The target is a winged helix-turn-helix domain-containing protein from Providencia, possibly just one domain of it.

Target sequence: MTDLPTVQNLMDNIDYNEKESMILLSGNVVYNPLKRTLSREKNVVNLSENESCLLKLLLIKTNSKREVMYEIWEKRGTIVTESSYYKLVRQLRQSFKKVDSMKI

The site is a largely helical surface, with hydrophobic side chains bordered by loops and charged residues. A 64-residue, three-helix minibinder meets it mainly through helices 2 and 3.

Starting binder: SEEEIIKLAAQVLEELIKKSKGSRSLAIALASAMIQQIRKQESPEEKKKVLINQVEIYKEIIQD

The two are predicted to dock like this:
């Protein structure tokens, strides 16, 4: 059991998963950007469109908070504040907590 | 050097994950993404800039 993945494990995962309909996030948690789901074994957690968009942005490219807000909301014509960003982050965190806590 | 920057990034993320009150899976996924983004940069100066920026962003996401 390891508290953290080794540096080698972190280095090996991201390029492979970027182009797939299934992206392995950590050991046994899989993200499907097409279905907008997080899954662990047989358990599935659905993500909102914004949660899924946020996760993709965080995984694929370097971002600032301002760039994230632009891509998710302002690009589509919605005016938001930073409170909308932090609420979305909280939602994504809770979805991950849910998938982590589900019984196998 | 590049290896030193990547090792520093791994150390910072390890500490953030240990202190995480959120999901370890989210923290690990973001750590892996940061390492990959750092490796995409060609110069040590740009790698360091990515490290600093992404630590600030990821810290807010994984903590609460």
């Amino acid at each position: 059991m390891t508290d953290l993945p080794t540096v080698q494990n972190l280095m090996d995962n991201i390029d492979y998963n970027e182009k797939e309909s299934m992206i392995l996030l950590s050991g046994n948690v899989v993200y499907n950007p097409l279905k907008r789901t997080l899954s662990r074994e047989k358990n599935v957690v659905n993500l909102s469109e914004n949660e899924s968009c946020l996760l993709k942005l965080l995984l694929i490219k370097t971002n600032s908070k301002r760039e994230v807000m632009y891509e998710i909301w302002e690009k589509r014509g919605t005016i938001v504040t930073e409170s909308s960003y932090y609420k979305l982050v909280r939602q994504l965190r809770q979805s991950f907590k849910k998938v982590d806590s589900m019984k196998i | 050097s590049e290896e030193e920057i990547i090792k520093l990034a791994a150390q910072v993320l390890e500490e953030l994950i240990k202190k995480s009150k959120g999901s370890r899976s989210l923290a690990i996924a973001l750590a892996s993404a940061m390492i990959q983004q750092i490796r995409k940069q060609e110069s040590p100066e740009e790698k360091k800039k990515v490290l600093i920026n992404q630590v600030e962003i990821y810290k807010e996401i994984i903590q609460d």

All structures and outcomes here come from computation, with no affinity measured. Each mutant is made from, and compared with, the running best, initially the starting binder. Mutations are always in the binder, and target residues are marked as such.

The first mutant pairs E14D in helix 1 with I61H in helix 3. E14 rests on target L4, while I61 touches target L58 and V89. The modelled interaction gets weaker. D14 has no steady partner, and H61 keeps the packing but loses a backbone hydrogen bond to target R93. Histidine may be too polar for this patch, though either mutation could be responsible.

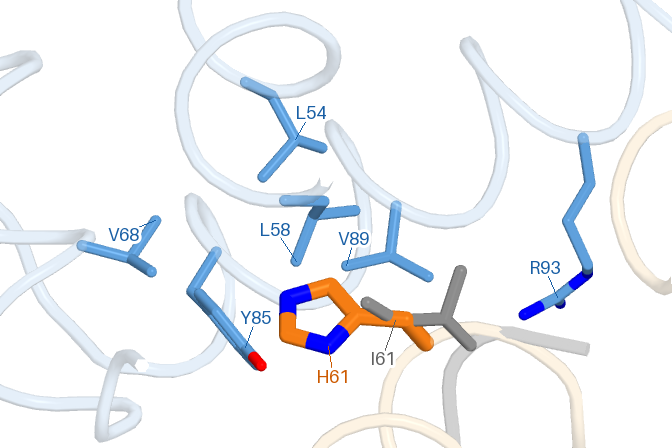
I61H near target L58, V89 and R93, with the old side chain gray, the new one orange and target residues blue. Only one of the repeated predictions is pictured each time, with dashes for its possible hydrogen bonds; the text counts only contacts that most of the models share.

E60Y and Q63T alter helix 3 and the tail. Both old residues graze target R93, and E60 also skirts target Y85 and Y86. The result is a weaker modelled interaction. Y60 lies against target Y86, but binder D64 loses its salt bridge to target R93. Removing an acid near that arginine may be costly.

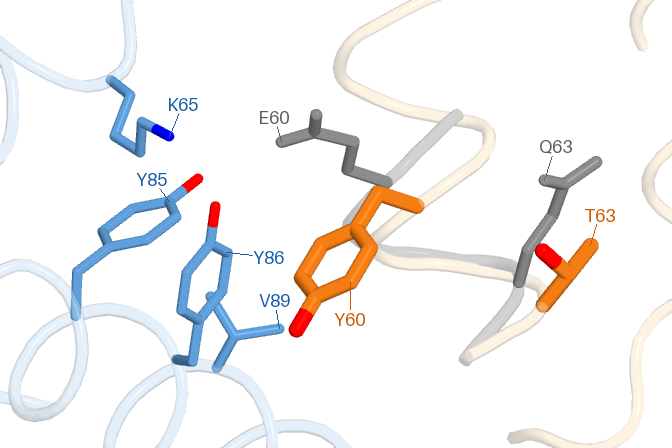
E60Y and Q63T with target K65, Y85, Y86 and V89.

L26F, L30I and A33G change helix 2, where L26 touches target R93 and F96, L30 target L58, and A33 target L59. The modelled interaction gets much weaker. F26 adds target L92, I30 keeps its partner, and G33 bonds to the backbone of target L58. Glycine may loosen the helix, or the reshaped side chains may fit poorly.

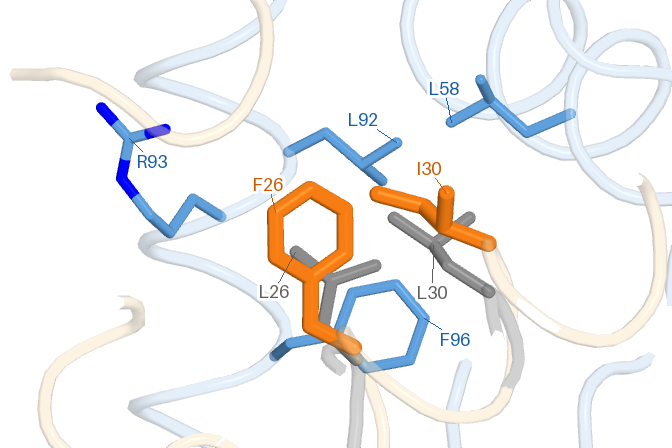
L26F and L30I beside target L58, L92, R93 and F96.

S23L replaces a loop serine that touches target F96 and K97 and bonds to target D100. With it comes Q37R in helix 2, where glutamine bonds to the target backbone at L58, K61 and T62. The modelled interaction strengthens, and both mutations are kept. L23 lies along target R93 and K97, and R37 bonds to the target backbone at L58, L59 and K61. Arginine plausibly suits the carbonyls exposed at this helix end, although leucine may share the credit.

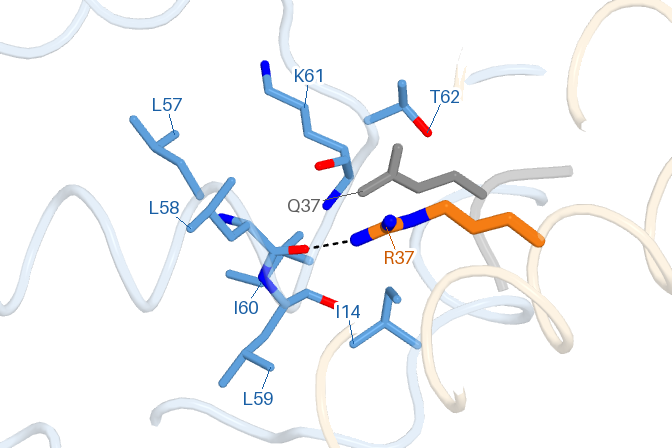
Q37R beside the target stretch from L57 to T62.

Q36R, E60D and D64Q come together. Q36, in helix 2, only brushes target N13 to D15, E60 now hydrogen-bonds to target Y85, and the terminal D64 pairs with target R93. This weakens the modelled interaction sharply. R36 and D60 hardly reach the target, and Q64 trades the salt bridge for a backbone bond. Aspartate may be too short to do glutamate's job.

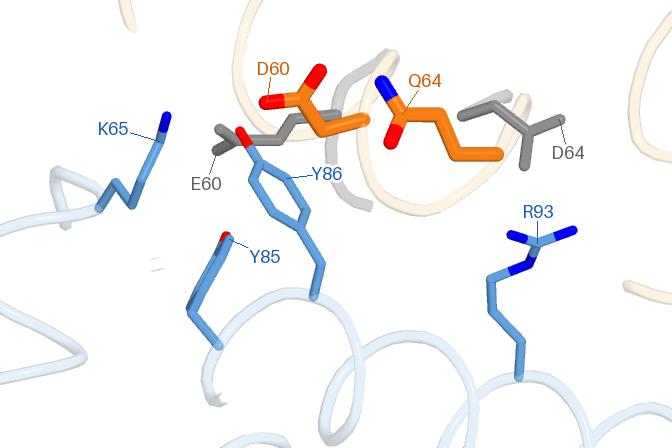
E60D and D64Q with target K65, Y85, Y86 and R93.

Q36R and D64Q are next combined with Q54L, which replaces a helix 3 glutamine bonded to target T62. The modelled interaction gets stronger, making this the running best. R36 lies against target I14 and Y16 and bonds to the backbone of target L59. Q64 meets target Y86 and V89, while L54 makes little contact. The contrast with the previous mutant suggests that E60D hurts, Q54L helps, or both.

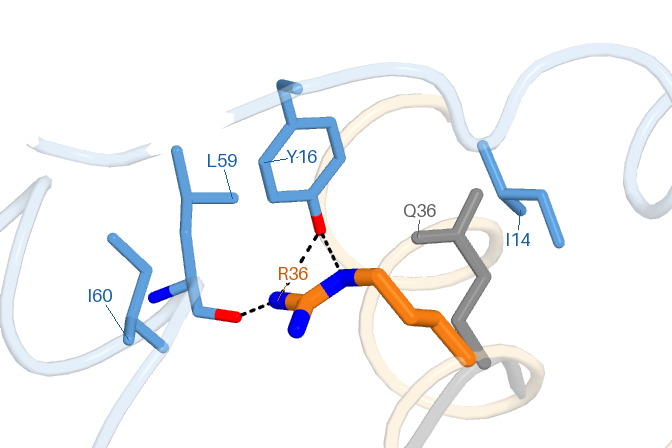
Q36R near target I14, Y16 and L59, with the old binder laid onto the new pose.

A10V, S25H and I35F span helices 1 and 2. A10 touches target V7, S25 bonds to target S26 and D100, and I35 touches target M11. The modelled interaction weakens. V10 loses contact, F35 adds target V7, and H25 keeps the side-chain bonds, but the binder backbone at 24 and 25 lets go of target D100. The bulkier histidine may displace the start of helix 2.

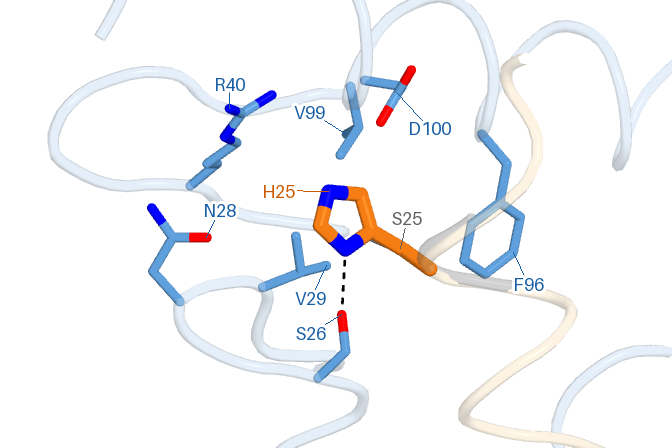
S25H among target S26, V29, F96 and D100.

S25T changes the same serine, alongside I57L and I62L in helix 3. I57 touches target L58 and S64, and the I62 backbone bonds to target R93. A stronger modelled interaction follows, and all three carry forward. T25 keeps serine's bonds and adds packing against target L25 and S26, binder L57 adds target N63, and L62 makes little contact. Threonine's extra methyl may fill a small gap, though its effect is not isolated.

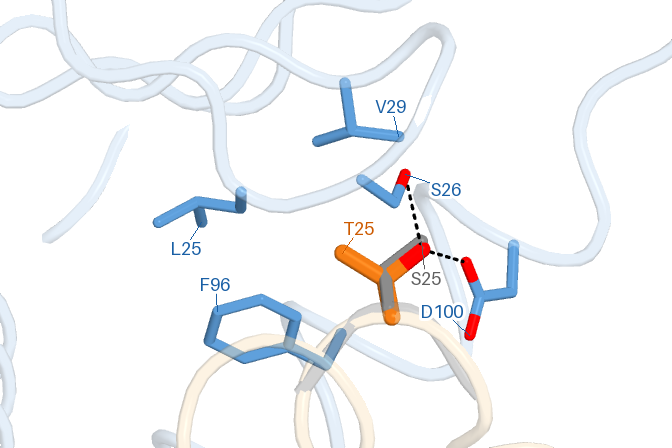
S25T among target L25, S26, V29, F96 and D100.

R37Q and E60D shorten two side chains. R37 bonds to target N63 and the nearby backbone, and E60 to target Y85 and Y86. The modelled interaction comes out weaker. Q37 bonds only to the backbone of target I60, and D60 loses the tyrosine bonds. Reduced reach is a likely cause at either position.

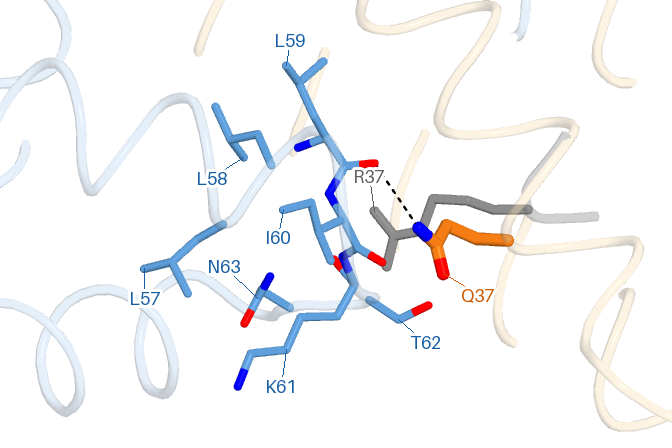
R37Q beside the target stretch from L57 to N63.

In the mutant carrying I35L, V50T and L57N, the old I35 has no steady partner, V50 grazes target N63, and binder L57 rests on target L58, N63 and S64. The modelled interaction loses strength. L35 reaches target M11, T50 sits free, and N57 exchanges its packing for a bond to the backbone of target N63. That bond probably does not repay the lost nonpolar contact.

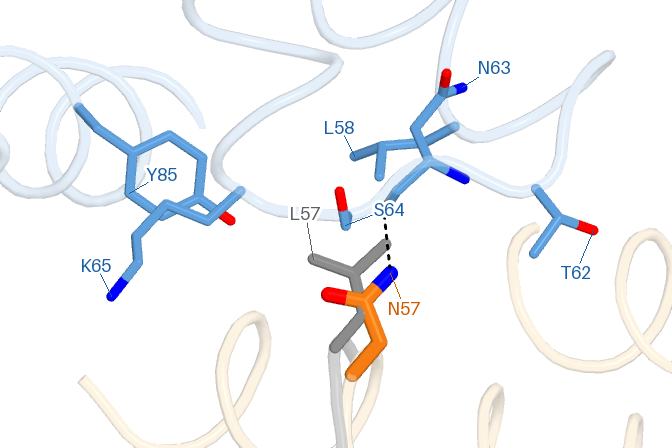
L57N near target L58, T62, N63 and S64.

A33L enlarges the residue facing target L59, while I61A trims the one against target L58 and V89. The modelled interaction becomes far weaker. The binder cannot be placed reliably, so there are no contacts to interpret. Crowding at binder position 33 and a cavity at 61 are both plausible.

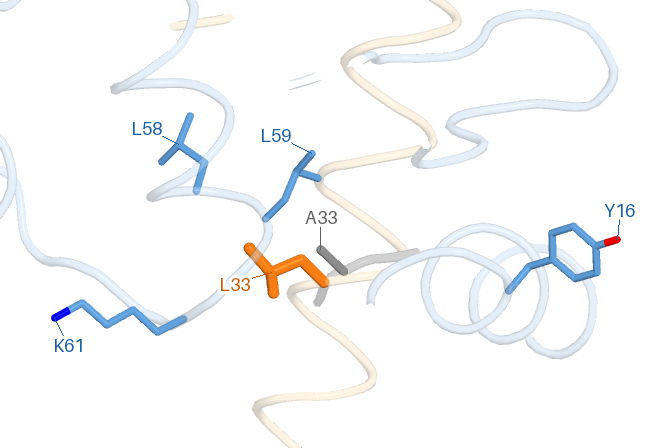
A33L with target Y16, L58, L59 and K61.

R36K and L62M replace an arginine that touches target Y16 and bonds to the backbone of target L59, and a leucine that skims target R93. The modelled interaction is about unchanged, so the running best stays. K36 shifts to target I14, and the M62 backbone bonds to target R93. Gains and losses may cancel, or both positions may be tolerant.

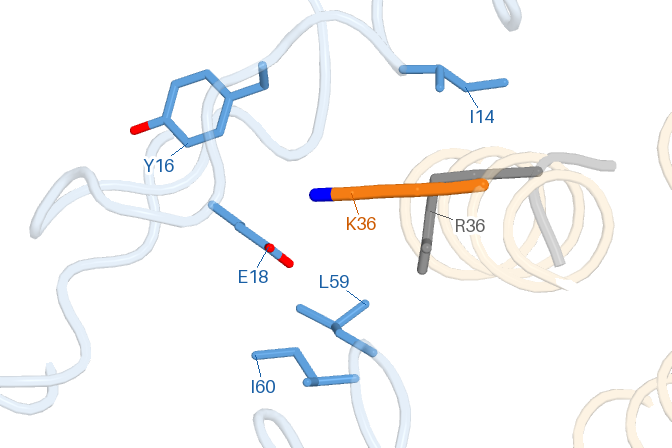
R36K near target I14, Y16, E18 and L59.

R24Q, T25V and R37M all fall in helix 2. The R24 backbone bonds to target D100, T25 to target S26 and D100, and R37 to the target backbone around K61. The modelled interaction holds roughly level, and none is kept. Q24 and V25 retain backbone bonds to target D100, V25 adds target V99, and M37 lies along target I60 to T62. Nonpolar packing may offset the lost side-chain bonds.

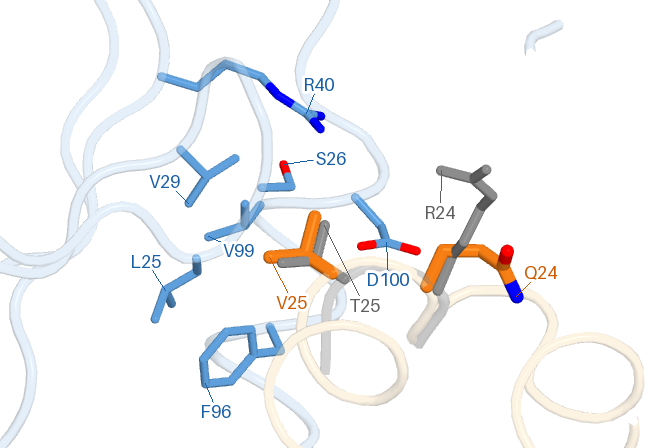
T25V and R24Q with target L25, S26, F96, V99 and D100.

L26Q, R37A and E60Y change the residues that meet target F96, the target backbone around K61, and target Y85 and Y86, respectively. The modelled interaction weakens greatly. No dependable pose emerges, so contacts cannot assign blame, but three separate anchors may be disturbed at once.

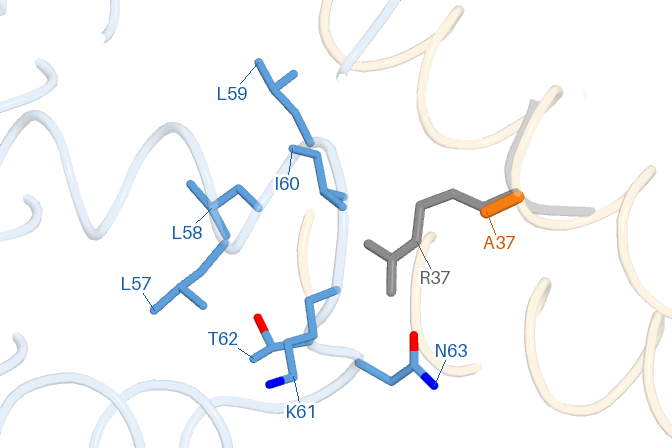
R37A beside target L57 to N63, with the mutant laid onto the earlier design's pose.

R24L, L30Y and N53D replace residues that contact target D100, L58 and N63, respectively. The result is a much weaker modelled interaction. L24 keeps the backbone bond and D53 drifts from its partner. Y30 still touches target L58, but binder Y58 no longer does, suggesting that the new ring crowds this patch. The shift toward negative charge could also matter.

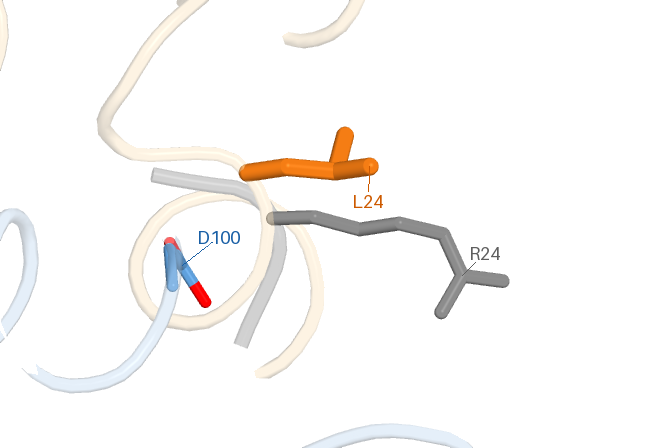
R24L beside target D100.

L26M, A33E and R39F run along helix 2, where L26 touches target F96, A33 touches target L59, and R39 brushes target Q8. The modelled interaction gets far weaker. M26 adds target L92 and R93, and F39 reaches target V7 and M11, yet binder R36, R37 and Y58 each lose a contact. E33 puts a charge against target L59, a likely but unisolated cause.

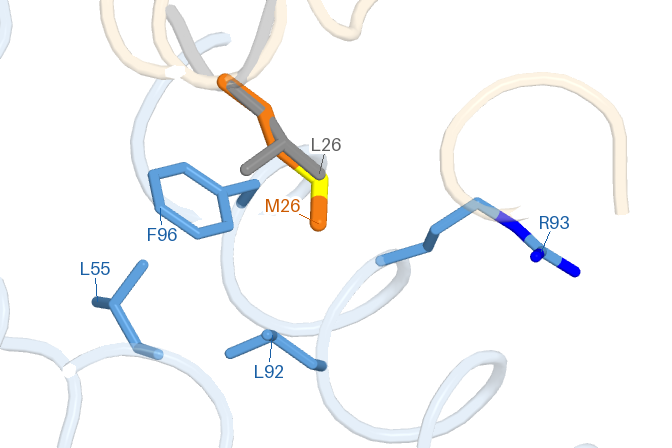
L26M among target L55, L92, R93 and F96.

The best design overall is the one completed by S25T, I57L and I62L, which also carries S23L, Q36R, Q37R, Q54L and D64Q. Its modelled interaction is far stronger than the starting binder's, and its interface is confidently predicted.

Final binder: SEEEIIKLAAQVLEELIKKSKGLRTLAIALASAMIRRIRKQESPEEKKKVLINLVELYKEILQQ

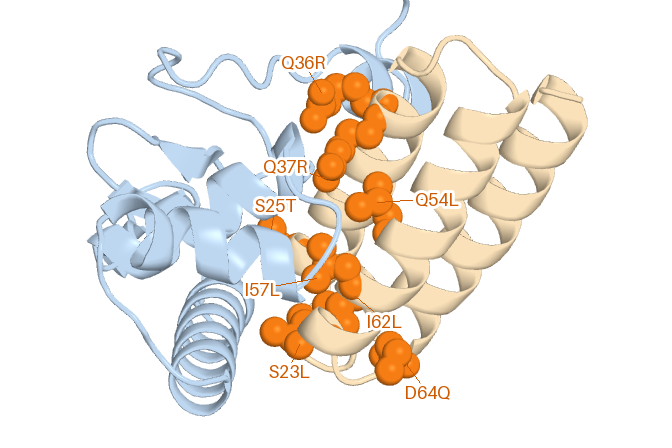
The final complex, with the target pale blue, the binder pale orange and side chains that differ from the start as orange spheres.

The predictions favor a binder that covers the target's hydrophobic surface with modestly sized aliphatic side chains: L26 on target F96, A33 against target L59, and binder L30, L57 and I61 around target L58. At the start of helix 2, they favor backbone bonds to target D100 and a compact residue at 25, such as threonine, with valine apparently tolerated. Long side chains suit the rim: arginine or lysine at 36, arginine or perhaps methionine at 37, and glutamate at 60 reaching target Y85 and Y86.

Because every mutant combines changes, the cautions are inferences. The predictions disfavor replacing alanine at 33, putting rings at 25, 26, 30 or 60, placing polar residues at 26, 57 or 61, and shortening 37, 60 or 61. Extra contacts at the edge do not appear to make up for a disturbed center.